Side-chain substitutions in an antibody Fv modelled against a response regulator receiver protein

The target is a response regulator receiver protein from Spirochaetales, possibly a single domain of it, with the sequence: MSDQNWLQSRQFPFSVQCTINIPETYHIPSIALISTNRAETFKFNLVNHIPFLCYGEASTIGHAFLFGAKDFIRYPFDEDELKARISRLLFVNREIEFPEYAVSLHGNTLYGPAGAIELNDDEVCILKILEVSENHRIHKRIIKEHIHPELQPNSRSIDMMISRLRHKLKVISDQNKPLQIKTIYGFGYQID

The starting Fv, numbered sequentially along its heavy (H:) and light (L:) chains, is: VH: EVQLVESGGGLVQPGGSLRLSCAASGFPFRYYFIHWVRQAPGKGLEWVARIRAKNGNTRYADSVKGRFTISADTSKNTAYLQMNSLRAEDTAVYYCAKLAEGRIRYILDVWGQGTLVTVSS VL: DIQMTQSPSSLSASVGDRVTITCRASQDLSNDDFNFLAWYQQKPGKAPKLLIYWASTLQSGVPSRFSGSGSGTDFTLTISSLQPEDFATYYCQQTLIEPLTFGQGTKVEIK

The two are predicted to dock like this:
Amino acid sequence: MSDQNWLQSRQFPFSVQCTINIPETYHIPSIALISTNRAETFKFNLVNHIPFLCYGEASTIGHAFLFGAKDFIRYPFDEDELKARISRLLFVNREIEFPEYAVSLHGNTLYGPAGAIELNDDEVCILKILEVSENHRIHKRIIKEHIHPELQPNSRSIDMMISRLRHKLKVISDQNKPLQIKTIYGFGYQID
Amino acid sequence: EVQLVESGGGLVQPGGSLRLSCAASGFPFRYYFIHWVRQAPGKGLEWVARIRAKNGNTRYADSVKGRFTISADTSKNTAYLQMNSLRAEDTAVYYCAKLAEGRIRYILDVWGQGTLVTVSS
Amino acid sequence: DIQMTQSPSSLSASVGDRVTITCRASQDLSNDDFNFLAWYQQKPGKAPKLLIYWASTLQSGVPSRFSGSGSGTDFTLTISSLQPEDFATYYCQQTLIEPLTFGQGTKVEIK
């Protein structure tokens, strides 16, 4: 539990945080990775609102799903299997709707009144993070931590990704009611 | 593989009604906007209406507003154009079309073959 | 609504001729990045076919003898050496806003 060296030594497409205190709220899309025995002991599905992936011996698979786990992985982890199962739960199949703007995201395709356009995986992740965030607003640091944790704290790479996503939103939006990403100076970004 | 097929055209008297269908295949119908464009004999193209197949977000040309109703059934991948109070000037070939993907805007890249509506006594 | 006006309404030409069709919009169709205009070709009994978008970008599979130019309110479609299959009606369309509006068409006929 206290040693997270293996998880942090891997190049995952998502951030990993090991914790002994379960946060009351999460500001970004998150999946908890928890042993089946701890999920049962702490009644994790009853006290937490985030989806979780259980791990343990194969004999515990039935208990994991009984407790409401979204998926199960055998321990010790295979890196490729862990990436696949977590990525599926976080990013790949969630449809996003902005019904006021007639804009939707399905897979990697953004659909709007003026057309449809492909997003890359980073742009999909940014859009999903913004959609689930409180008031559709998020700090730039949190985006960086989830997408490219290797970047310097004040790197402009996130700003460039936002600029590209803004352009794509402009292409597919209604000119009279455009879905936009706004800069909140000194903080980050908001979508509305 | 992307296809749009219109049907339901025919001869109808002024003041009558007709319902056109646009059957779609080969793309995620529920997320796209489907457009109707018409062309009177020997004349140019006139945009008529469009719908987002999911949720029924609609818009109409002023020339048909109040008389035509566009709808969609995502379980059948089909858009419909209900035409009421038909007039002689509604005589046209009616096409359905979908918006193109990519870094392009309001481009209709796939069109159906068209269905003829004739309004005459 | 954006009004689209094409000129000429029709023209007669021979195979090998250079053909030019103009399109004028009632409003500016340009921004810093794009010209919001498309050209379509339509043959009798057929649906329109996209030729050019963003005023000058050829659609995939369209012969290089087709070209588009212009910005703001004035646009041009050029066929550098007319071929027998190019006898058709050509339409411009503004792609900026709804309602979608088209030019009245230019019929290109064999002389």
């Amino acid at each position: 539990m206290s040693d997270q060296n293996w998880l942090q030594s891997r190049q995952f497409p998502f951030s990993v945080q090991c914790t002994i205190n379960i946060p009351e709220t999460y500001h970004i899309p998150s999946i908890a990775l928890i042993s089946t025995n701890r999920a049962e002991t702490f009644k994790f599905n009853l006290v937490n609102h985030i989806p979780f992936l259980c791990y343990g011996e194969a004999s515990t698979i039935g208990h994991a799903f009984l407790f409401g786990a979204k998926d199960f992985i055998r321990y010790p982890f295979d890196e490729d299997e862990l990436k696949a199962r977590i990525s599926r739960l976080l990013f790949v199949n969630r449809e996003i709707e902005f019904p006021e703007y007639a804009v939707s995201l399905h897979g990697n395709t953004l659909y709007g009144p003026a057309g449809a356009i492909e997003l890359n995986d980073d742009e999909v992740c940014i859009l999903k993070i913004l959609e689930v965030s409180e008031n559709h607003r998020i700090h730039k640091r949190i985006i960086k931590e989830h997408i490219h944790p290797e970047l310097q704290p004040n790197s402009r790479s996130i700003d460039m990704m936002i600029s590209r996503l803004r352009h794509k939103l402009k292409v597919i939006s209604d000119q009279n009611k455009p879905l936009q990403i706004k800069t909140i100076y000194g903080f980050g970004y908001q979508i509305d | 593989e992307v296809q749009l097929v219109e049907s339901g055209g025919g001869l109808v008297q002024p003041g009558g009604s007709l319902r056109l269908s646009c059957a779609a295949s080969g793309f995620p119908f529920r997320y796209y906007f489907i457009h109707w464009v018409r062309q009177a004999p020997g004349k140019g193209l006139e945009w008529v209406a469009r719908i987002r197949a999911k949720n029924g977000n609609t818009r109409y040309a002023d020339s048909v507003k109040g008389r035509f109703t566009i709808s969609a059934d995502t379980s059948k991948n089909t858009a419909y154009l209900q035409m009421n109070s038909l007039r002689a000037e509604d005589t046209a070939v009616y096409y359905c079309a979908k918006l193109a993907e990519g870094r392009i805007r309001y481009i209709l890249d796939v069109w159906g073959q068209g269905t003829l509506v004739t309004v005459s006594s | 609504d954006i009004q689209m006006t094409q000129s000429p309404s029709s023209l007669s030409a021979s195979v090998g001729d250079r053909v030019t069709i103009t399109c004028r919009a009632s409003q500016d169709l340009s921004n810093d990045d794009f010209n919001f205009l498309a050209w379509y070709q339509q043959k009798p009994g057929k649906a329109p076919k996209l030729l050019i978008y963003w005023a000058s970008t050829l659609q995939s599979g369209v012969p290089s003898r087709f070209s588009g130019s212009g910005s703001g309110t004035d646009f041009t479609l050029t066929i550098s050496s007319l071929q027998p299959e190019d006898f058709a009606t050509y339409y411009c369309q503004q792609t900026l806003i709804e309602p979608l509006t088209f030019g009245q068409g230019t019929k290109v006929e064999i002389k």

All structures are computed, and every effect on binding is a judgement from the modelled interface rather than a measurement.

The first round introduces H:R105N, and the variant is predicted to bind far worse than the starting design, which remains the template. In CDR-H3, H:Arg105 lies against Ala114 of the target (whose residues carry no prefix) and hydrogen bonds to the backbone of Lys170, Val171 and Ser173, at the end of a helix. With asparagine, the complex cannot be modelled reliably. The short amide probably lacks the reach to serve backbone carbonyls as arginine does.

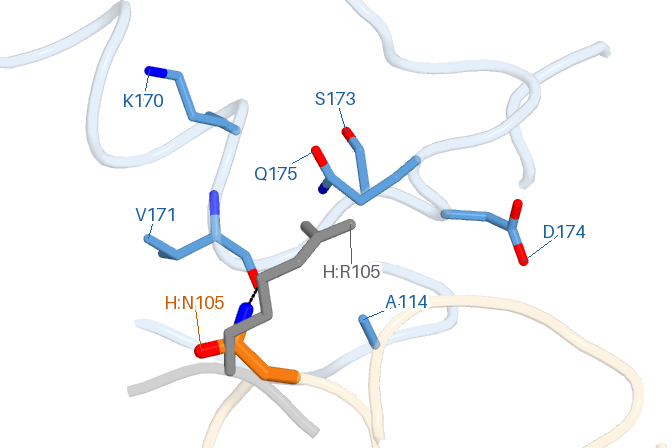
H:R105N beside Ala114, Lys170, Val171 and Ser173, with the old side chain in gray, the new one in orange and target residues in blue. Only one of the repeated predictions is pictured each time, with dashes for its possible hydrogen bonds; some don't hold up in repeat predictions, and the text doesn't count them.

With H:F33N, predicted binding falls steeply, and the template is kept. H:Phe33, in CDR-H1, rests on Gly112 and Pro113, where a target strand turns into a loop. Glycine and proline present a shallow surface well suited to an aromatic face. Asparagine is smaller and polar, and the variant has no dependable bound arrangement.

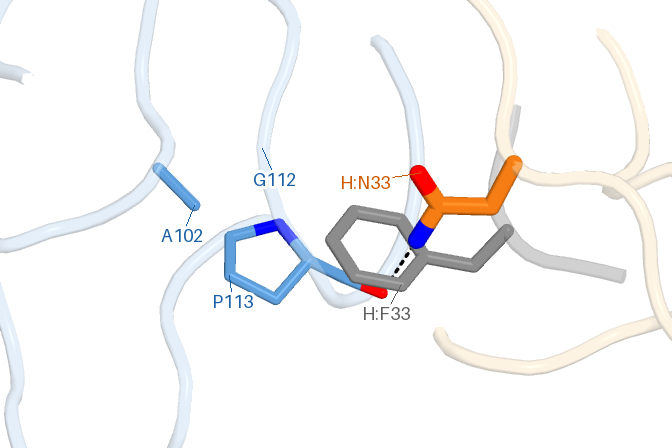
H:F33N with target residues Ala102, Gly112 and Pro113.

Serine at the same position, H:F33S, is also predicted to bind much worse. The model again fails to settle on a complex, plausibly because serine leaves the surface of Gly112 and Pro113 uncovered.

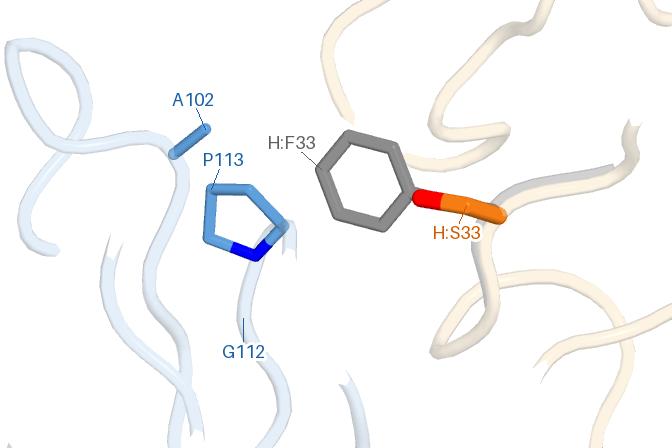
H:F33S laid onto the template's pose, near Ala102, Gly112 and Pro113.

The next round tries H:F33L, for which the prediction is likewise far worse binding. Leucine keeps the hydrophobic character, yet its placement is no more certain than that of the polar variants. Together these results suggest that the site needs the breadth and flatness of a ring, so phenylalanine stays.

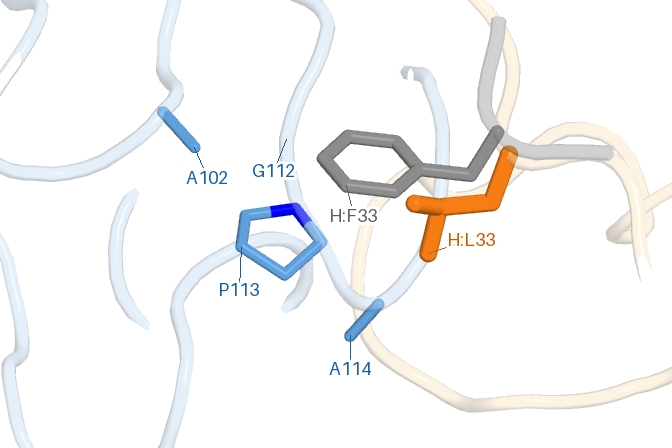
H:F33L superimposed on the template's pose, with Ala102, Gly112, Pro113 and Ala114.

In CDR-L3, L:E98Y is predicted to bind far worse and is discarded. L:Glu98 only grazes Pro113, but the tyrosine variant yields no trustworthy complex. So light a contact does not explain the loss, although a bulky ring might crowd the neighbouring loops.

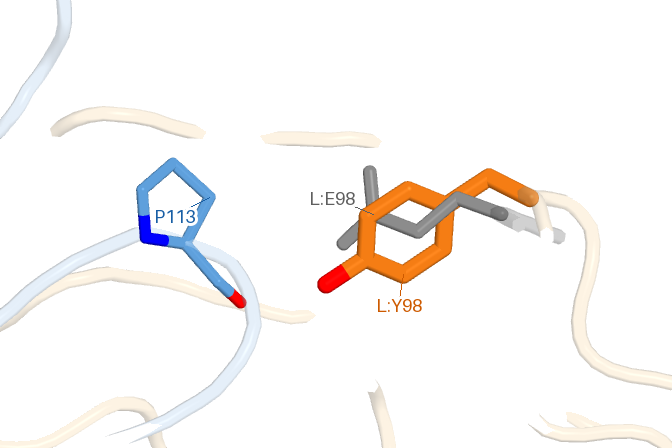
L:E98Y placed on the template's pose beside Pro113.

The adjacent substitution L:I97N is predicted to bind better and becomes the template. Both isoleucine and asparagine lie against Gln175, in a target loop, while elsewhere H:Arg52 loses its packing against Ala102. An amide may suit the polar stretch from Asp174 to Asn176 better than a hydrocarbon does, but no new hydrogen bond appears to support this reading.

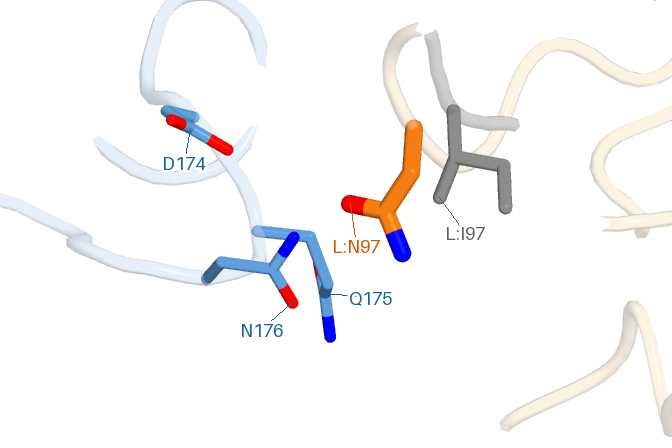
L:I97N with target residues Asp174, Gln175 and Asn176.

H:A100I, in CDR-H3, gives a variant predicted to bind worse, and alanine is retained. H:Ala100 brushes Gly115 and Ala116, whereas the larger isoleucine brushes only Ala116. Further away, H:Arg30 gains packing against His27 and a hydrogen bond to its backbone, H:Lys54 settles against Glu95, and H:Tyr31 loses its hydrogen bond to Glu95. The added bulk seems to shift the fit without finding useful surface of its own.

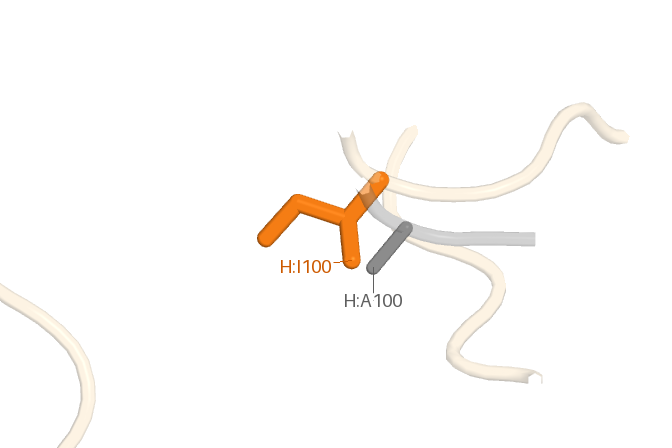
H:A100I, with no target residue close enough to be drawn.

The following round combines H:P28F and H:R103Y, and the pair is predicted to bind better, so both enter the template. In CDR-H1, proline scarcely meets Tyr111, while phenylalanine lies against His106. In CDR-H3, H:Arg103 hydrogen bonds to His167 in the outgoing template but sits close to the like charge of Lys168. Tyrosine gives up that bond, removes the charge and fits against Ile117, Lys168 and Val171, and L:Asp33 comes to rest on His167. Relief of repulsion and added nonpolar contact are both plausible causes, and neither substitution can be credited alone.

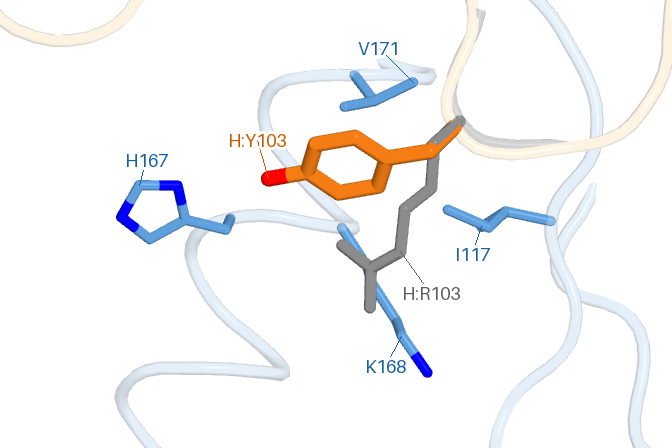
H:R103Y with target residues Ile117, His167, Lys168 and Val171.

H:Y31V together with H:L99Q is predicted to bind much worse, and neither is kept. H:Tyr31, in CDR-H1, covers Glu95, His106 and Tyr111 and hydrogen bonds to Glu95. H:Leu99, in CDR-H3, lies over Ala114 and Gly115. Valine shrinks the first contact and glutamine brings a polar group to the second, so either or both could explain why no convincing complex is obtained.

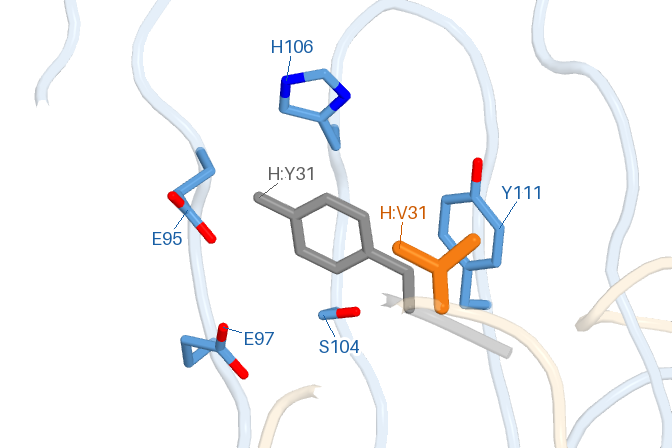
H:Y31V laid onto the template's pose, with Glu95, Glu97, Ser104, His106 and Tyr111.

H:F33S is then revisited on the current template, where it is again predicted to bind far worse. The phenylalanine now touches Ala102 as well as Gly112 and Pro113, and without it the binding mode is once more uncertain. The gains made elsewhere evidently cannot make up for the ring.

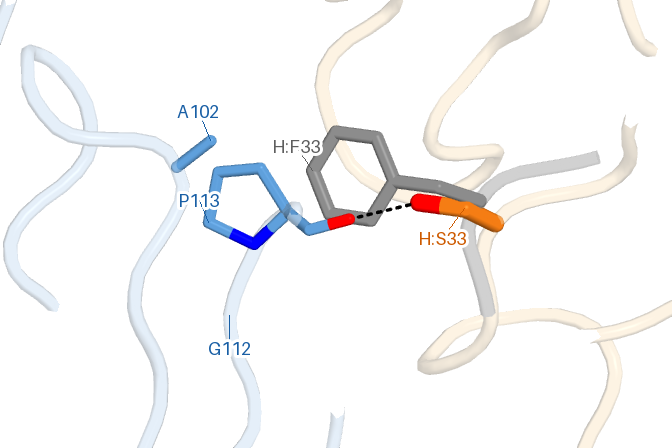
H:F33S near target residues Ala102, Gly112 and Pro113.

Predicted binding is essentially unchanged by H:N55K, and the template stands. H:Asn55, in CDR-H2, is only marginally in contact with Glu97. Lysine could in principle pair with that carboxylate, but it makes no persistent contact with the target, perhaps because H:Arg52 and H:Lys54 already engage Glu97.

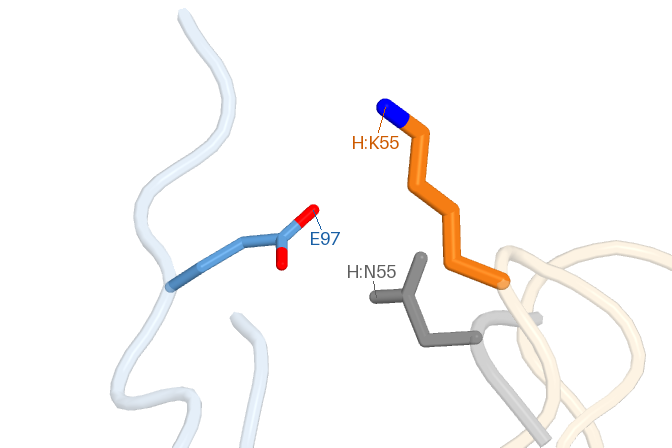
H:N55K beside target residue Glu97.

The CDR-H3 variant H:I104Y is predicted to bind better and is carried forward. Tyrosine, like isoleucine before it, only skims Ala114 and Val171, and H:Tyr31 loses its hydrogen bond to Glu95. These contacts do not account for the gain. The ring may help to hold the loop in shape, though this is conjecture.

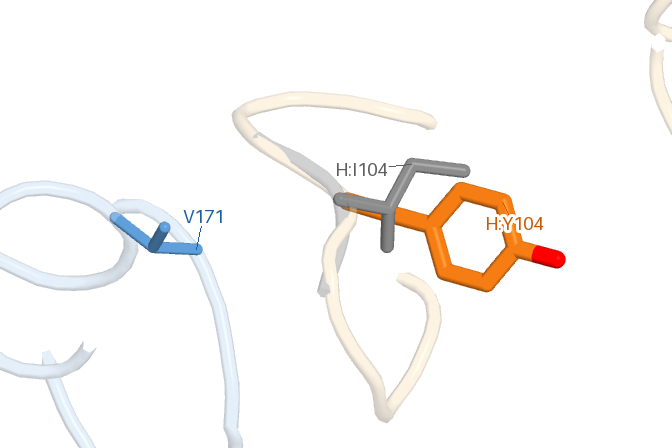
H:I104Y beside target residue Val171.

For H:G102E, the model predicts far worse binding, and glycine stays. H:Gly102, in CDR-H3, forms a main-chain hydrogen bond with the backbone of Ala116, in a target strand. Glutamate preserves this bond but brings its negative charge near Glu118. H:Tyr31 also switches its hydrogen bond from His106 to Glu95, and L:Asn97 loses its contact with Gln175. Repulsion may contribute, as may the cost of any side chain where the main chains approach so closely.

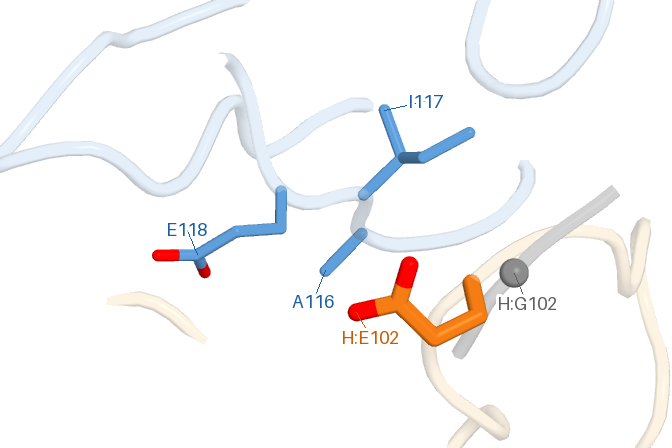
H:G102E with target residues Ala116, Ile117 and Glu118.

The pairing of H:N57Q with H:G102R is also predicted to bind far worse and is set aside. In CDR-H2, glutamine reaches Ala102 of the target, which asparagine hardly touches. Arginine keeps the backbone bond to Ala116, and H:Tyr31 regains its bond to Glu95. The two substitutions cannot be separated, but poor results with both charges at H:102 suggest that the small size or backbone freedom of glycine is what matters.

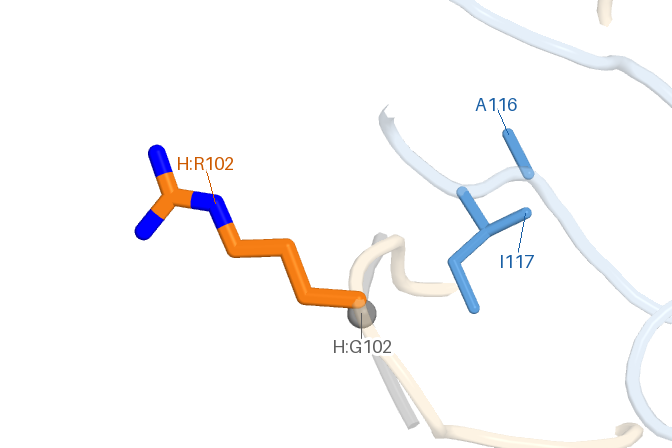
H:G102R with target residues Ala116 and Ile117.

L:L96H, in CDR-L3, is predicted to bind about as well as the template and is not adopted. Leucine sits against Gln175, whereas histidine makes only glancing contact. H:Arg105 now leans on Gln175 and H:Tyr31 hydrogen bonds to Glu95, which may offset the loss.

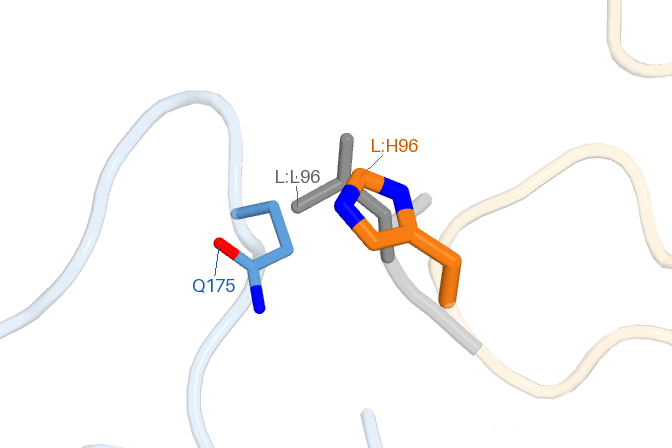
L:L96H beside target residue Gln175.

Combining H:Y31I with H:F33Y makes little difference to predicted binding, so the template is unchanged. Isoleucine keeps the packing against His106 and Tyr111 but gives up the Glu95 contact and the hydrogen bond to His106. H:Tyr33 still covers Gly112 and Pro113, and it trades packing against Ala102 for a hydrogen bond to that residue's backbone. H:Glu101 loses contact with Ala116. Opposing effects may cancel, but the result fits the need for a ring at H:33. It also hints that H:L99Q contributed to the earlier loss with H:Y31V, although valine is smaller than isoleucine.

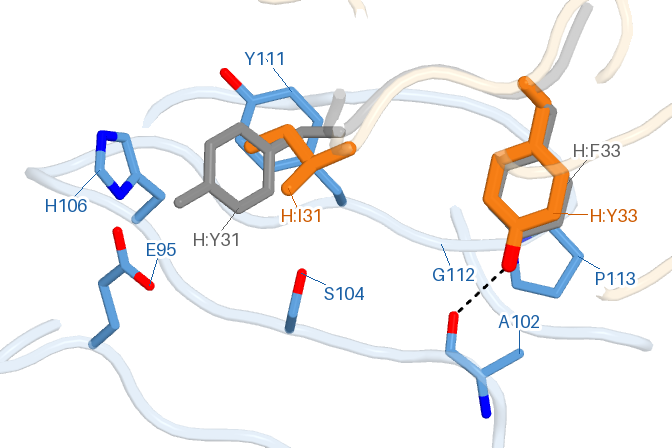
H:Y31I and H:F33Y with Glu95, Ala102, His106, Tyr111, Gly112 and Pro113.

The best design overall carries L:I97N, H:P28F, H:R103Y and H:I104Y. It is predicted to bind far better than the starting Fv, with moderate confidence in the modelled interface. Its sequence is: VH: EVQLVESGGGLVQPGGSLRLSCAASGFFFRYYFIHWVRQAPGKGLEWVARIRAKNGNTRYADSVKGRFTISADTSKNTAYLQMNSLRAEDTAVYYCAKLAEGYYRYILDVWGQGTLVTVSS VL: DIQMTQSPSSLSASVGDRVTITCRASQDLSNDDFNFLAWYQQKPGKAPKLLIYWASTLQSGVPSRFSGSGSGTDFTLTISSLQPEDFATYYCQQTLNEPLTFGQGTKVEIK

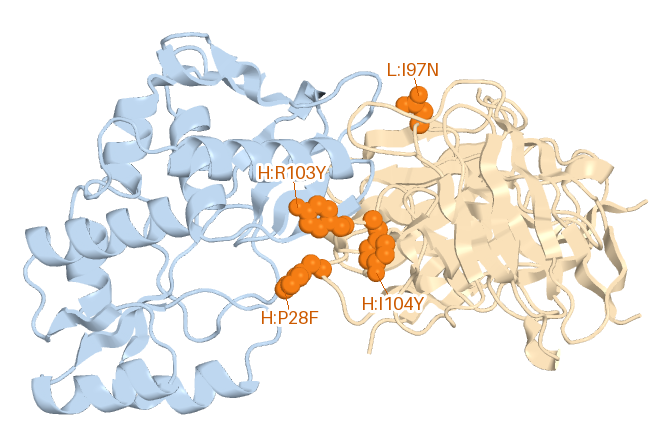
The whole final complex, with the target in pale blue, the binder in pale orange and the side chains that differ from the start as orange spheres.

The predictions favor a binder that grips the target's turn from Gly112 to Ala116 and the nearby helix end. This calls for an aromatic ring at H:33 over Gly112 and Pro113, arginine at H:105 to reach the backbone of Lys170, Val171 and Ser173, and glycine at H:102 against the backbone of Ala116. H:Tyr106 adds main-chain pairing with Ala114, and H:99 is probably best left nonpolar. Around this core, H:31 needs to cover His106 and Tyr111, and H:Tyr103 suits the patch formed by Ile117, Lys168 and Val171, although its benefit is seen only together with H:Phe28. Tyrosine at H:104 and asparagine at L:97 are favored for reasons the contacts leave open.

The charged rim is met in the final model by opposite charges, none of them tested by substitution: H:Arg30, H:Arg52 and H:Lys54 at Glu95 and Glu97, H:Arg59 at Asp174, and L:Asp33 at Lys170. The predictions argue against non-aromatic residues at H:33, a short side chain at H:105, added bulk at H:100, H:102 or L:98, and probably like charges beside Glu118 or Lys168.